Nanobody edits against a bacterial four helix bundle protein

Target, the four helix bundle protein: MPYQSFKELRVWKEARDLAIKLYKETADGRFSKDFGLRDQVRRSAVSVASNIAEGYERNSTKDFVRFLLVAKGSLSELRTQLEIAHGVGYIEKKAFNGLDDQCTKIGAMLTRLIKARSSHSPIHPFTDSPERERLPEERP

Starting nanobody, numbered sequentially along the chain: EVQLVESGGGLVQPGRSLTLSCAASGFTISRYVMGWYRQAPGKQRELVAAIVKSYIFYADSVKGRFTISRDNAKNSIYLQMNSLRPEDTALYYCAAFAYTGSADYWGQGTQVTVSS

Predicted complex (target, then binder):
Amino acid sequence: MPYQSFKELRVWKEARDLAIKLYKETADGRFSKDFGLRDQVRRSAVSVASNIAEGYERNSTKDFVRFLLVAKGSLSELRTQLEIAHGVGYIEKKAFNGLDDQCTKIGAMLTRLIKARSSHSPIHPFTDSPERERLPEERP
Amino acid sequence: EVQLVESGGGLVQPGRSLTLSCAASGFTISRYVMGWYRQAPGKQRELVAAIVKSYIFYADSVKGRFTISRDNAKNSIYLQMNSLRPEDTALYYCAAFAYTGSADYWGQGTQVTVSS
Repeated sequence: MPYQSFKELRVWKEARDLAIKLYKETADGRFSKDFGLRDQVRRSAVSVASNIAEGYERNSTKDFVRFLLVAKGSLSELRTQLEIAHGVGYIEKKAFNGLDDQCTKIGAMLTRLIKARSSHSPIHPFTDSPERERLPEERP
Repeated sequence: EVQLVESGGGLVQPGRSLTLSCAASGFTISRYVMGWYRQAPGKQRELVAAIVKSYIFYADSVKGRFTISRDNAKNSIYLQMNSLRPEDTALYYCAAFAYTGSADYWGQGTQVTVSS
């Protein structure tokens, strides 16, 4: 689908919504006063969404997978940061569980995309691309 | 000069294990997506395992059998391959990808042959 924007990707929408939610969660109370952890959480959350978008805008399956791997790395950092935020009492158990469930959902979607773009499959929602996307051999 | 040097390949019987090593020089691996790829004859190169920050990825065909690890002090990554199957026969490449941009580094590869 050559006209499709990254904004149509479910995984991007979920990552965007998570980032917005985390800006709101970190905007007041004790969490907002911990500038270090607050900024790390916000940066990690934005990085998930932005790397999905960056990879999608590249015209290369190899580049898309690379950026999705970076997004997974940022998501893993975010999950750790949220565990710490919960452990020090910035996020209540119910709110933490909701955020962590969202991270799990996004992680599963990212993993499916990485696998789909890293192997041959007859049918891909995002890979109706021509066979011209194969990666070149770079070594002698 | 950037180099990735793989080692540890060989000929093994099905069900046996091998450990691949990849030593990097000229850059710090902690700032890259590090991965193992493999290419069987007549097939496209495929991602086998990757490590980025605290995240580890495995292809479904190797999950539970292969383990990627990283030693930042030795600037190296490893692939422990257990329960090897004939379909794991391939040339295995170590690769490093920058987080941004399109800089790619590849090793020359190490051959793994699993013969029944």

All structures and effects on binding were computed predictions, not measurements.

1. The first step changed Ala50 to Ile in the binder's CDR2, where alanine rested against target Leu69. The edit was predicted to destabilize the complex severely, and the starting design was kept. No reliable pose emerged; the branched side chain may have been too large for the space.

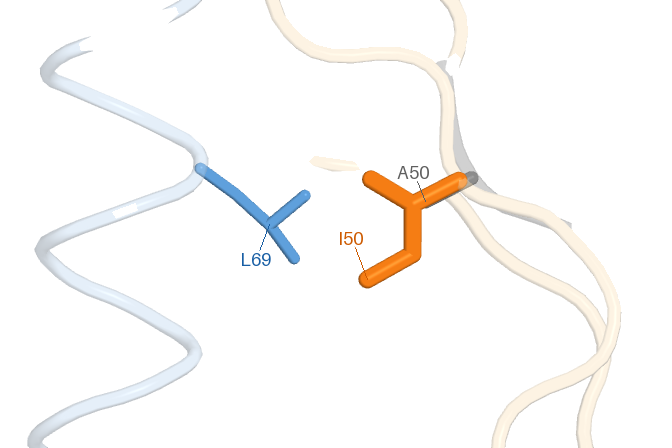
Ala50 to Ile overlaid on the earlier pose, with the old side chain gray, the new one orange and target Leu69 blue. Here and below, any dashes link polar atoms that lie close in one sampled model; the text counts only contacts that most of the models share.

2. In CDR3, the edit Thr100 to Asp replaced a residue with no consistent target contact. It was predicted to be beneficial and was carried forward. Asp100 made a backbone hydrogen bond with target Arg58, while binder Asp104 came near the like-charged target Asp63. A negative charge may have suited the neighbourhood of that arginine.

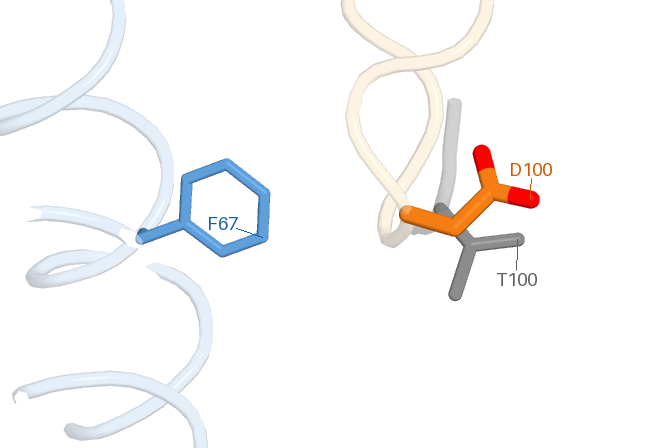
Thr100 to Asp, with target Phe67.

3. This step paired Phe97 to Pro with Gly101 to Asn in CDR3. Phe97 had packed against target Lys62 and Arg66, and Gly101 had grazed target Arg58, Arg66 and Phe67. The pair scored far below the best design so far and was dropped. It could not be placed confidently, perhaps because adding proline or losing glycine distorted the loop.

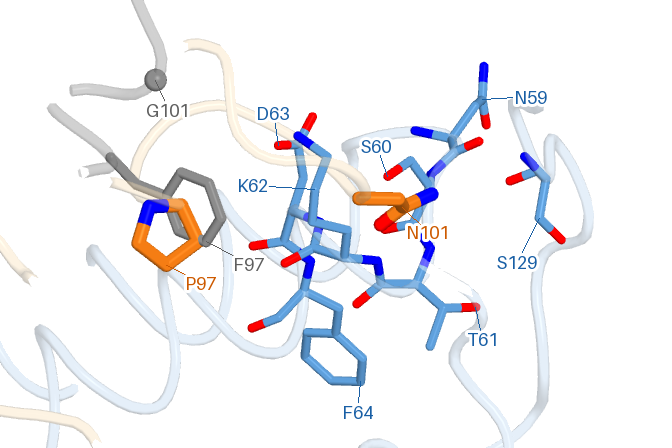
Phe97 to Pro and Gly101 to Asn on the earlier pose, with target residues including Lys62 and Asp63.

4. Phe97 to Leu came with Ala103 to Asn, also in CDR3. The phenylalanine had lain against target Lys62 and Arg66, and the alanine had only brushed that arginine. Together the edits were predicted to stabilize the complex greatly, and both were kept. Leu97 still packed against target Arg66 and Asn103 still only brushed it, so the contacts neither explained the gain nor singled out either edit.

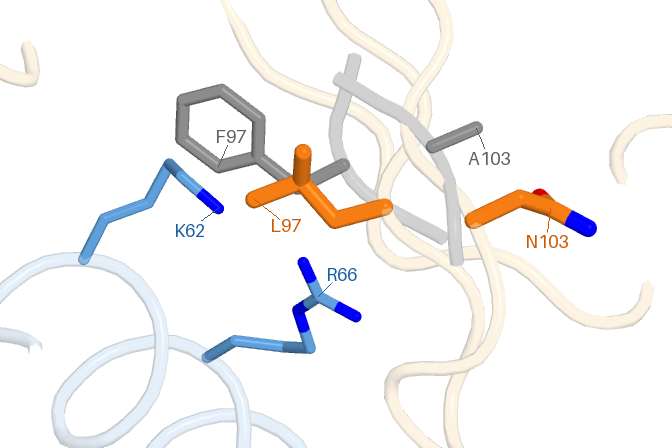
Phe97 to Leu and Ala103 to Asn, with target Lys62 and Arg66.

5. Next in CDR3 came Tyr99 to Arg and Asn103 to Asp, at residues that respectively leaned on target Val70 and skimmed target Arg66. The combination was predicted to be neutral and was not adopted. Both contacts persisted, suggesting that arginine's hydrocarbon stem could stand in for the ring.

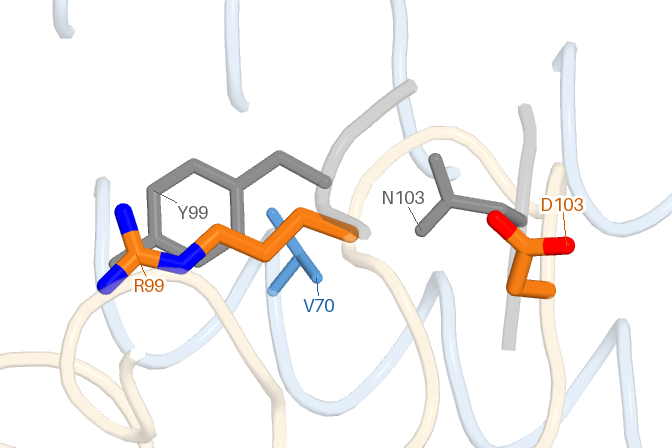
Tyr99 to Arg and Asn103 to Asp, with target Val70.

6. Tyr55 to Glu in CDR2 accompanied Gly101 to Trp. Tyr55 had packed against target Leu69 and Lys72, while Gly101 lightly touched target Arg58, Arg66 and Phe67. Predicted to be highly damaging, the pair was discarded. It gave no dependable pose; lost aromatic packing or crowding in CDR3 could have been responsible.

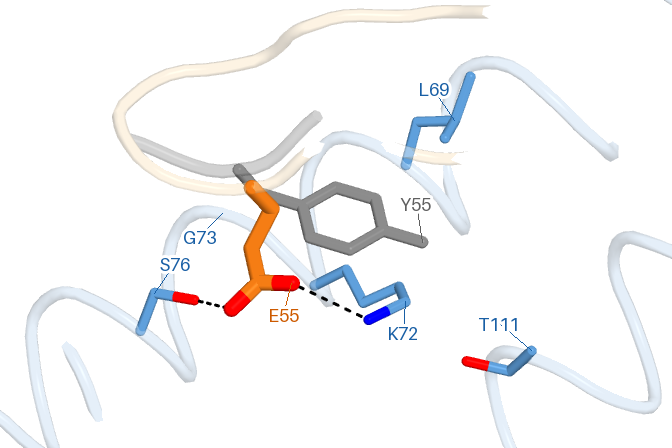
Tyr55 to Glu, with target residues including Leu69 and Lys72.

7. The same residues, with the same starting contacts, were then edited as Tyr55 to Gln and Gly101 to Tyr. This variant scored far below the best design so far. It too lacked a convincing pose, and since glutamine is uncharged, negative charge alone could not explain both results.

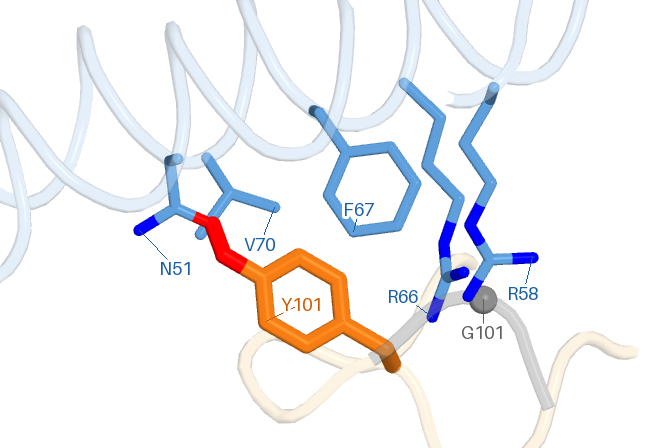
Gly101 to Tyr, with target residues including Arg58, Arg66 and Phe67.

8. Val52 to Trp enlarged a CDR2 residue that sat against target Leu69 and Val70. The edit was predicted to be strongly deleterious and was set aside. The binding pose became uncertain, plausibly because an indole ring could not fit where valine had.

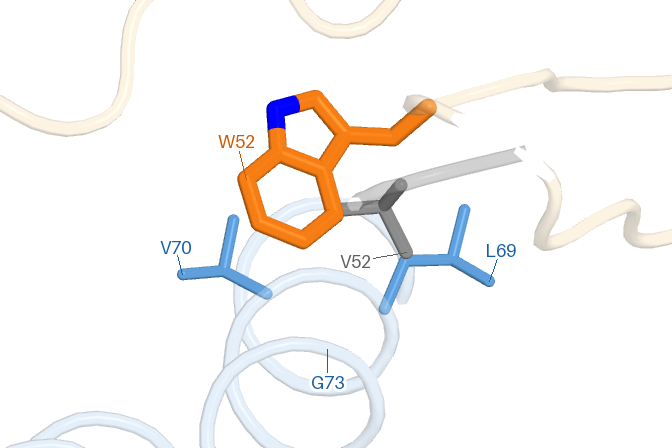
Val52 to Trp, with target Leu69, Val70 and Gly73.

9. Gly101 to Leu was tried alone, at the glycine that skirted target Arg58, Arg66 and Phe67. It scored below the best design so far. Leucine packed against those residues and target Asp63, but the binder shifted and its Asp100 lost the hydrogen bond to target Arg58. The added contact apparently did not repay the loss of glycine's small size or flexibility.

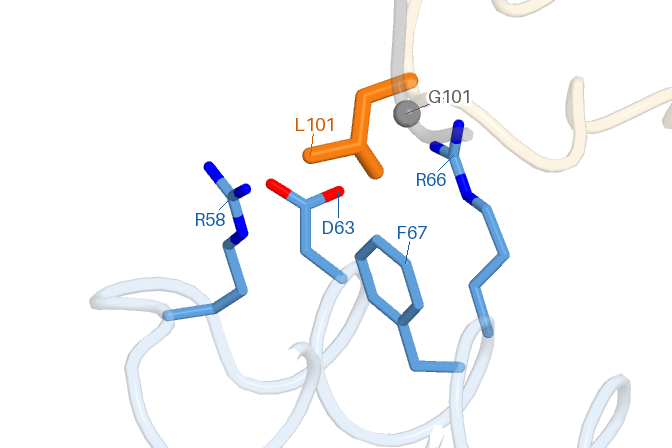
Gly101 to Leu, with target Arg58, Asp63, Arg66 and Phe67.

10. This step joined Lys53 to Tyr in CDR2 with Leu97 to Asp. Lys53 had touched target Gly73 and Glu77, forming a salt bridge with the latter and a hydrogen bond with target Ser74; Leu97 had rested on target Arg66. The pair was predicted to destabilize the complex greatly and was rejected. No trustworthy pose remained, and either the lost charge pairing or the lost nonpolar packing could have contributed.

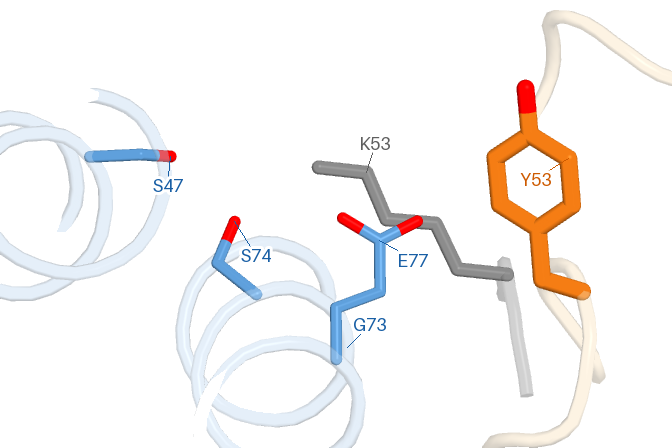
Lys53 to Tyr on the earlier pose, with target Ser47, Gly73, Ser74 and Glu77.

11. Tyr99 to His exchanged the ring lying on target Val70 for a smaller one. The edit was predicted to be tolerated, without gain, so tyrosine stayed. Histidine preserved the packing. Binder Asp100 lost its hydrogen bond to target Arg58, which suggested that this bond was dispensable.

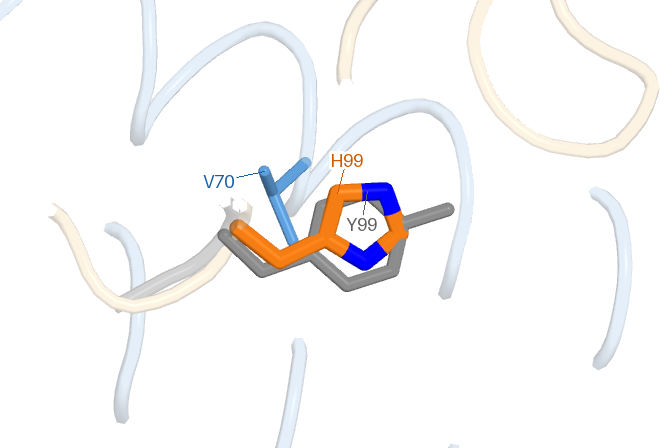
Tyr99 to His, with target Val70.

12. Gly101 to Ser was combined with Asp104 to Glu in CDR3. Gly101 had grazed target Arg58, Arg66 and Phe67, while Asp104 formed salt bridges with target Lys62 and Arg66, near target Asp63. The result scored far below the best design so far. Ser101 gained a backbone hydrogen bond to target Arg66, but Glu104 bridged only to target Lys62, and binder Asp100 lost its hydrogen bond. Either edit may have upset the loop's geometry.

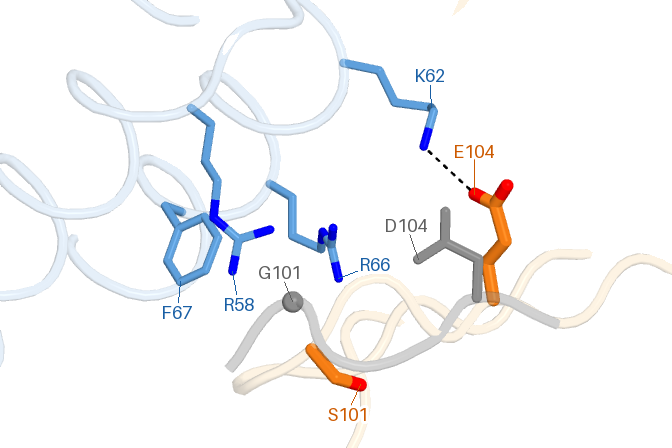
Gly101 to Ser and Asp104 to Glu, with target Arg58, Lys62, Arg66 and Phe67.

13. Asp100 to Ile replaced the residue linked to target Arg58 by a backbone hydrogen bond. It was predicted to be deleterious, and aspartate was retained. Ile100 made no lasting contact, although binder Tyr99 gained packing against target Phe67. Given step 11, the lost charge or polarity may have mattered more than the bond.

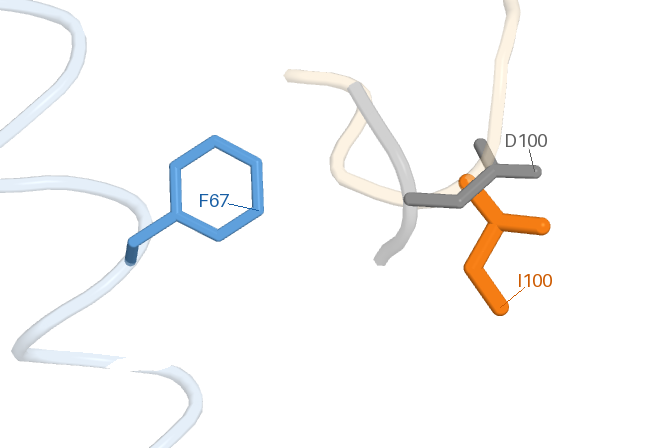
Asp100 to Ile, with target Phe67.

14. Lys53 to Glu reversed the charge of the residue engaging target Gly73, Ser74 and Glu77. This edit was predicted to be severely damaging and was dropped. There was no reliable pose to inspect, but the salt bridge with target Glu77 had probably given way to repulsion.

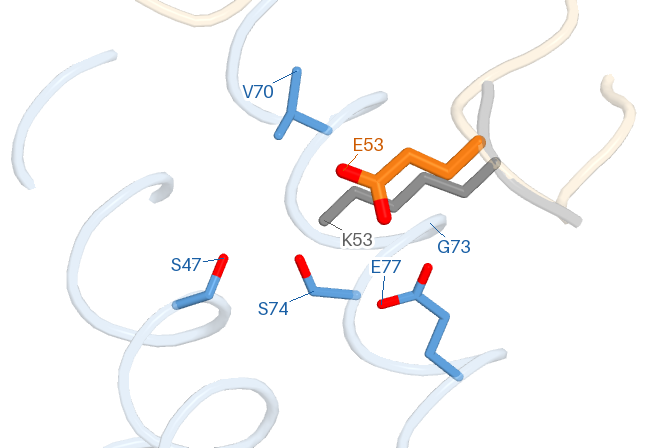
Lys53 to Glu on the earlier pose, with target residues including Ser74 and Glu77.

15. Phe57 to Trp in CDR2 came with Gly101 to Arg. Phe57 had nestled against target Leu69, Ile114 and Lys115, and Gly101 had brushed target Arg58, Arg66 and Phe67. The variant scored far below the best design so far. Trp57 kept only target Leu69. Arg101 packed against target Arg58, Asp63 and Phe67, forming a salt bridge with the aspartate but facing like charge at the arginine. The binder moved, losing the hydrogen bonds of its Lys53 and Asp100 and the bridge from its Asp104 to target Lys62. Bulk at either site may have displaced it.

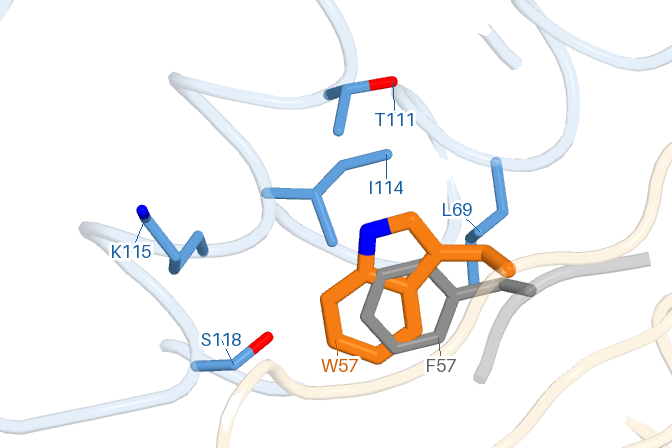
Phe57 to Trp, with target residues including Leu69, Ile114 and Lys115.

16. Tyr99 to Gly removed the side chain resting on target Val70. It was predicted to destabilize the complex sharply and was not kept. Glycine made only glancing contact with target Asn51, Phe67 and Val70. Binder Lys53 lost its hydrogen bond to target Ser74, and binder Asp104 was no longer near target Asp63. Unlike arginine or histidine, glycine presumably offered too little to pack with.

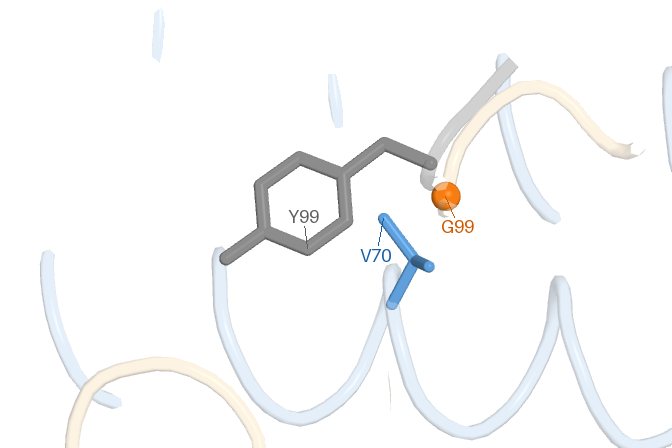
Tyr99 to Gly, with target Val70.

The overall best design came from step 4. It carried Phe97 to Leu, Thr100 to Asp and Ala103 to Asn, scored far above the start and had a confidently modelled interface.

Final design: EVQLVESGGGLVQPGRSLTLSCAASGFTISRYVMGWYRQAPGKQRELVAAIVKSYIFYADSVKGRFTISRDNAKNSIYLQMNSLRPEDTALYYCAALAYDGSNDYWGQGTQVTVSS

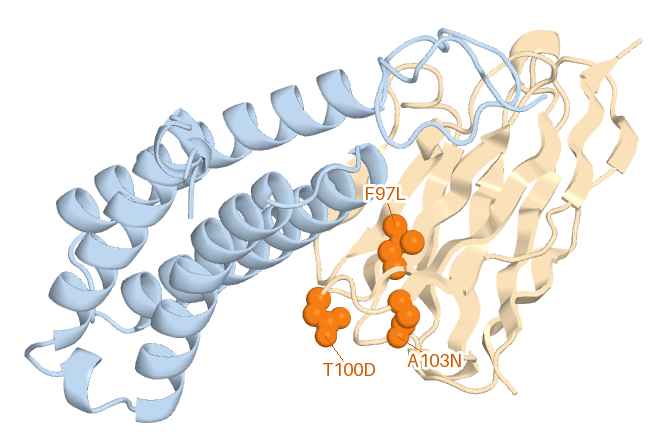
The final complex, with the target pale blue, the binder pale orange and side chains that differ from the start as orange spheres.

The predictions favored a binder that covered target Leu69 and Val70 with compact nonpolar residues (Val33, Ala50 and Val52) and a substantial side chain at binder position 99. The binder's aromatic Tyr55 and Phe57 extended this packing, though neither was edited alone. Complementary charges accompanied it: binder Lys53 faced target Glu77, binder Asp104 faced target Lys62 and Arg66, and framework Asp60 faced target Lys115.

In CDR3, the predictions preferred Asp100, Gly101 and the combination of Leu97 with Asn103. They argued against added bulk at binder positions 50, 52 and 101, a negative charge at 53, and removal of the side chain at 99.